User: What surface does this nanobody cover on its target, an antibiotic biosynthesis monooxygenase from Mycobacteriaceae?

Target: MAHIVVISRIQVKHGQREAALEALREEIEASHHEDGVVKFALHEDPEDALKLLMVEVYRAEEDIDSHYKQPYFLELVNRMGELFDGLPTADRFVGLPFGDPAKGQLA

Starting nanobody: QVQLVESGGGLVQAGGSLRLSCAASGSIFDVLTMGWYRQAPGKERELVAAILSPDSIYYADSVKGRFTISRDNAKNTVYLQMNSLKPEDTAVYYCNFDRGLISSNIGSRYDYWGKGTPVTVSS

Reply: It covers a helical face, with charged Glu61, Asp65 and Lys69 and hydrophobic Tyr68, Phe73, Val77 and Met80, plus the loop around Leu87 and the strand through Ala90 and Asp91. Numbering is sequential along each chain, not an antibody scheme. All structures and binding effects here are computed, not measured. Each trial is compared with the parent, the best design so far.

User: What does the binder's Ser104→Arg, in CDR3, do to binding?

Reply: It is predicted to impair binding. Arginine keeps the backbone hydrogen bond to the target's Asp91 but loses serine's other one, and neighbouring Ser103 loses its bond too. No salt bridge forms to compensate.

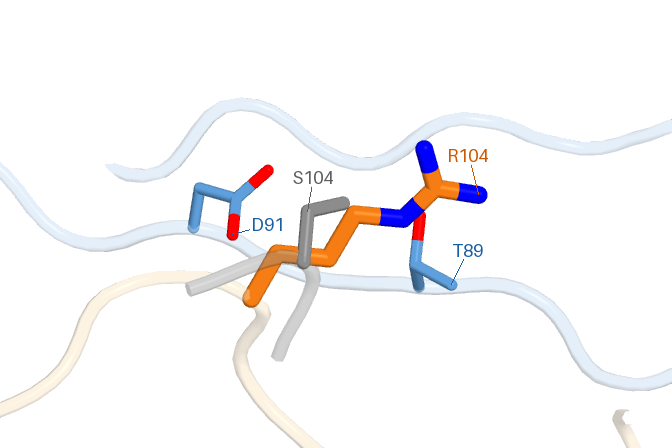
Ser104→Arg beside Thr89 and Asp91, with the old side chain gray, the new one orange and target residues blue. Throughout, dashed lines are the polar contacts of just the one model drawn; the text follows the consensus of the predictions, so the two can differ.

User: Good or bad for binding: Ile102→Glu, in CDR3?

Reply: Very bad, by prediction. Isoleucine rests against the target's Leu87 and bonds backbone to backbone with Ala90. The variant cannot be placed reliably, but a charge probably suits that greasy spot poorly.

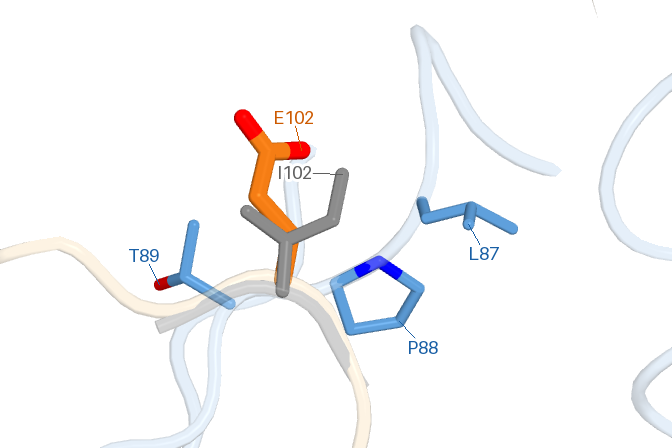
Ile102→Glu near the target's Leu87, Pro88 and Thr89.

User: Does Ser56→Thr + Ser104→Arg favour or disfavour binding?

Reply: It does neither in the model. In CDR2, threonine preserves serine's hydrogen bond to the target's Val77 backbone. Arg104 lies against Thr89 and Asp91, but also near the target's like-charged Arg9. The parent stays.

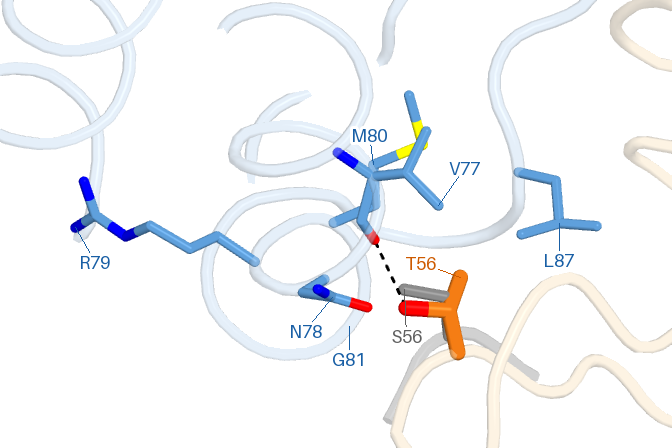
Ser56→Thr beside the target's Val77 to Gly81 and Leu87.

User: Better, worse or tie: Leu32→Asp + Tyr110→Asp?

Reply: Far worse, as predicted, with no trustworthy binding position. CDR1's Leu32 normally touches the target's Tyr68 and Phe73, while CDR3's Tyr110 meets Glu61 and Arg92. Acids beside aromatic rings or a glutamate plausibly cost binding, though either replacement could be responsible.

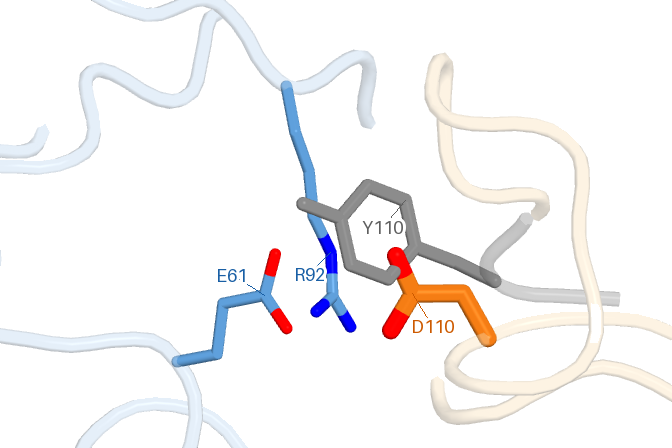
Tyr110→Asp, laid onto the parent's pose, near Glu61 and Arg92.

User: Is Ser56→Thr alone bad news?

Reply: No, it is predicted good news, and becomes the parent. The bond to the target's Val77 backbone persists, and the binder's Ser104 gains contact with Thr89. Threonine's branching may steady the loop, though the contacts barely explain the gain.

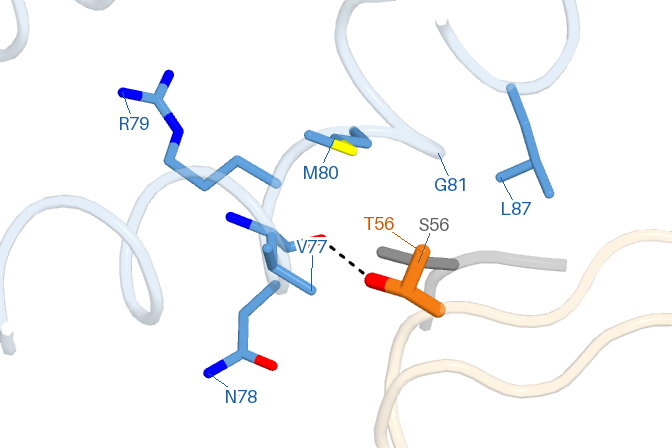
Ser56→Thr near the target's Val77, Met80 and Gly81.

User: Does Thr56→Gln + Ser104→Val outperform the parent?

Reply: No, it is expected to underperform badly. The longer glutamine trades the target's Val77 backbone for Met80's, while valine has no hydroxyl for Asp91. The binder's Ser53 loses its bond to Asn78, and Leu101 leaves Phe73. The two replacements' effects cannot be separated.

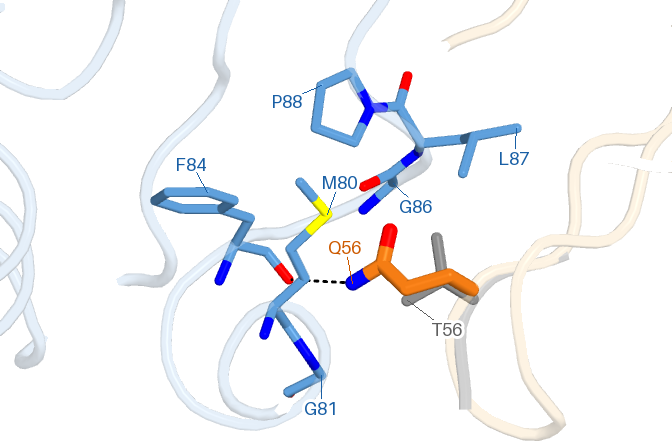
Thr56→Gln near Met80, Gly81 and Leu87, with the old binder laid onto the new pose.

User: How does Ser53→Gly + Asn105→Gly affect binding?

Reply: It strongly impairs predicted binding. CDR2 loses Ser53's hydrogen bond to the target's Asn78, while position 105 only grazes Asp91 either way. The binder's Leu52 and Leu101 lose Val77 and Ala90, respectively, perhaps because glycines loosen the loops.

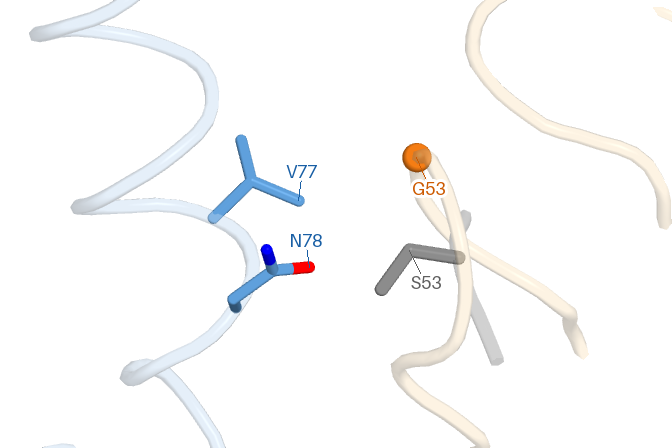
Ser53→Gly beside the target's Val77 and Asn78.

User: Good or bad: Leu32→Met + Gly100→Phe?

Reply: Very bad in the model. Methionine adds the target's Tyr68 to leucine's Phe73 contact. In CDR3, phenylalanine reaches Ile64, Tyr68 and Arg92, where glycine only brushes Tyr68. Yet the binder's Asp30 leaves Lys69 and Leu101 leaves Ala90, so the bulk may displace neighbours.

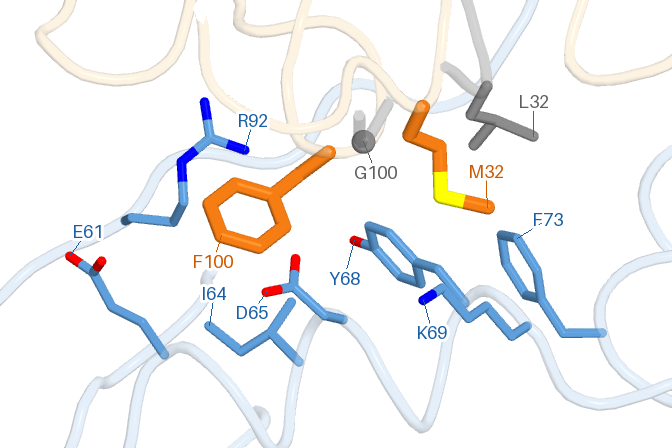
Gly100→Phe and Leu32→Met near the target's Ile64, Tyr68, Phe73 and Arg92.

User: Does Ile102→Pro favour or disfavour binding?

Reply: Neither, by prediction, so it is not kept. Proline touches the target's Leu87, whereas this parent's isoleucine touches Thr89. The backbone bond to Ala90 survives, presumably through the carbonyl, since proline has no amide hydrogen.

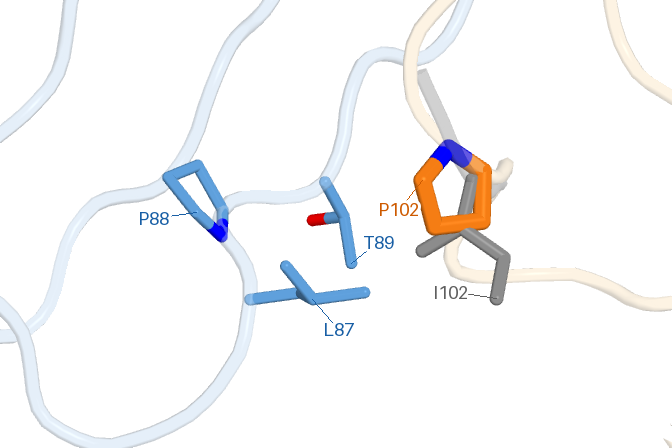
Ile102→Pro beside the target's Leu87, Pro88 and Thr89.

User: Better, worse or tie: Ile102→Pro + Ser104→Arg?

Reply: Far better in predicted binding, and both replacements enter the parent. Pro102 meets the target's Leu87 and keeps the Ala90 bond. Arg104 replaces serine's hydrogen bond with a salt bridge to Asp91, despite nearby Arg9. The binder's Leu32, Thr33 and Leu52 gain Leu74, Leu87 and Met80, respectively, although CDR2's bonds to Asn78 and Val77 disappear. Earlier arginine variants lack this bridge and proline alone ties, suggesting that proline shapes the loop to position the arginine.

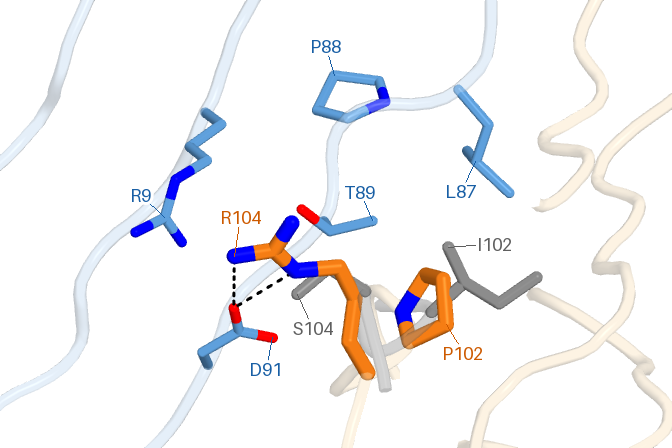
Ser104→Arg and Ile102→Pro near the target's Arg9, Leu87, Thr89 and Asp91.

User: Is Phe29→Ser + Leu32→Phe, in CDR1, bad news?

Reply: Yes, the prediction is worse. Position 29 makes no lasting contact either way. Phe32 spreads beyond leucine's partner, the target's Leu74, to Tyr68, Phe73 and Val77. Meanwhile the binder's Thr33, Thr56 and Ile57 lose their hold on Leu87.

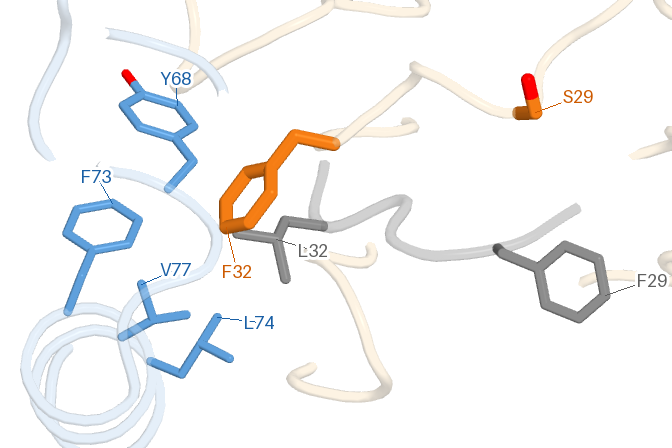
Leu32→Phe and Phe29→Ser, with the target's Tyr68, Phe73, Leu74 and Val77.

User: Does Leu101→Ile, in CDR3, outperform the parent?

Reply: No, they are predicted to perform alike, and leucine stays. Isoleucine keeps the target's Phe73 and Met80 and adds Tyr68 and Pro88 through Ala90. Either hydrophobic shape seems adequate here.

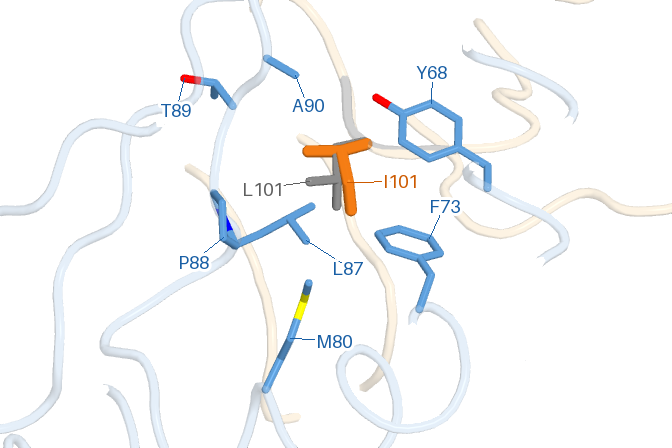
Leu101→Ile among the target's Tyr68, Phe73, Met80 and Leu87 to Ala90.

User: What does Leu32→Phe do by itself?

Reply: It impairs modelled binding, even without the replacement at 29. The ring again extends from the target's Leu74 to Tyr68, Phe73 and Val77, while the binder's Thr33 and Thr56 lose Leu87 and Leu52 loses Met80. Its bulk probably shifts the binder off a better fit.

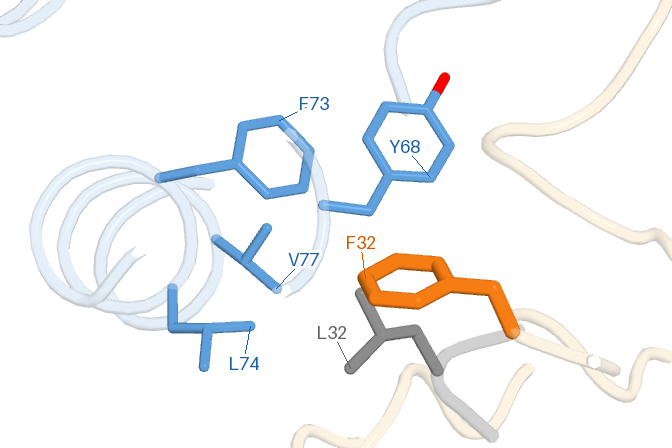
Leu32→Phe against the target's Tyr68, Phe73, Leu74 and Val77.

User: Good or bad: Asp30→Asn + Leu32→Phe?

Reply: Bad, by prediction. Asp30 only skims the target's Lys69 in this parent, and asparagine instead hydrogen-bonds to Asp65. That does not rescue Phe32, which brings the same losses at Leu87 and Met80.

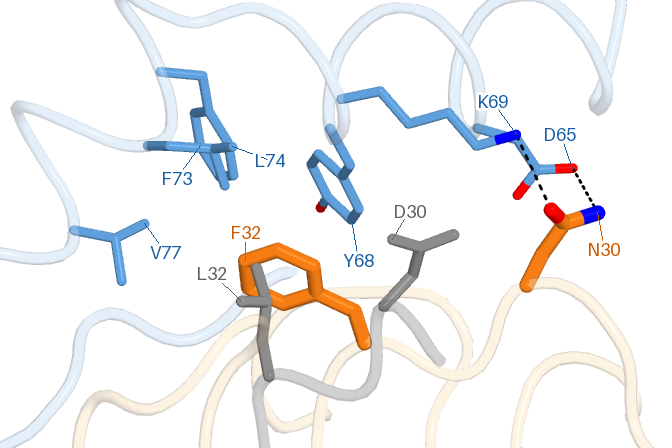
Leu32→Phe and Asp30→Asn near the target's Asp65, Lys69, Phe73 and Leu74.

User: Does Ile57→Tyr, in CDR2, favour or disfavour binding?

Reply: It strongly disfavours predicted binding. Ile57 bonds backbone to backbone with the target's Leu87, whereas tyrosine makes no stable contact. The binder's Leu32, Thr33 and Leu52 also lose hydrophobic partners. Isoleucine's branching may support the backbone shape this pairing needs.

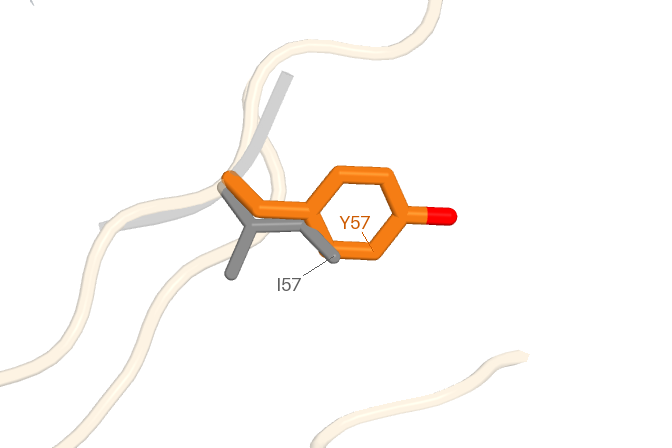
Ile57→Tyr, with the old binder laid onto the new pose and no target residue close enough to draw.

User: Better, worse or tie: Asp30→Asn + Gly107→Asn?

Reply: Far worse in the model. Asn30 lies closer against the target's Lys69, while position 107 in CDR3 stays clear of the target. The binder's Leu32, Thr33 and Leu52 again lose partners. Removing a charge or a flexible glycine could be responsible, but the contacts do not say which.

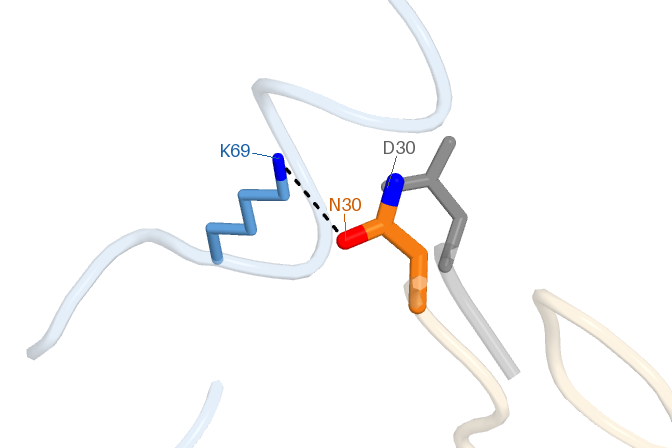
Asp30→Asn beside Lys69, with the old binder laid onto the new pose.

User: Is Ile28→Thr, in CDR1, bad news?

Reply: No, it is predicted to be neither good nor bad, and is not kept. Neither side chain holds the target, and the binder's Asn105 gains contact with Asp91 to no evident benefit.

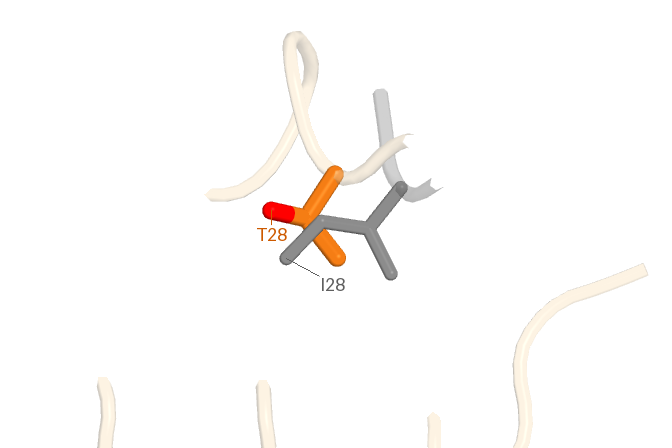
Ile28→Thr, with no target residue close enough to draw.

User: Which design is best overall, and what does this target want?

Reply: The best carries Ser56→Thr + Ile102→Pro + Ser104→Arg, and is predicted to bind far better than the start, with a confidently modelled interface.

Final nanobody: QVQLVESGGGLVQAGGSLRLSCAASGSIFDVLTMGWYRQAPGKERELVAAILSPDTIYYADSVKGRFTISRDNAKNTVYLQMNSLKPEDTAVYYCNFDRGLPSRNIGSRYDYWGKGTPVTVSS

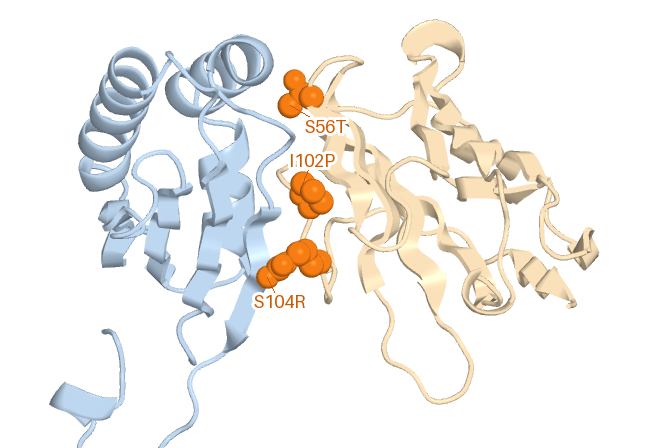
The final complex, with the target pale blue, the binder pale orange and changed side chains as orange spheres.

The predictions favour medium-sized hydrophobic side chains on the helical face: the binder's Leu32 against Leu74, Leu52 against Val77, Met80 and Leu87, and leucine or isoleucine at 101 against Phe73 and Met80. They favour threonine at 56, beside Gly81 and Leu87, and backbone pairing from Ile57 to Leu87 and from Pro102 to Ala90. The target's Asp65, Asp91 and Glu61 take salt bridges from the binder's Arg99, Arg104 and Arg109, respectively, with Arg104 helping only alongside Pro102.

They disfavour glutamate at 102, phenylalanine at 32 and tyrosine at 57. Acids at 32 and 110, glycines at 53 and 105, and bulk at 100 are suspect, though tested only in pairs. Extra contacts bring no predicted gain when they disturb the existing fit around the target's Leu87.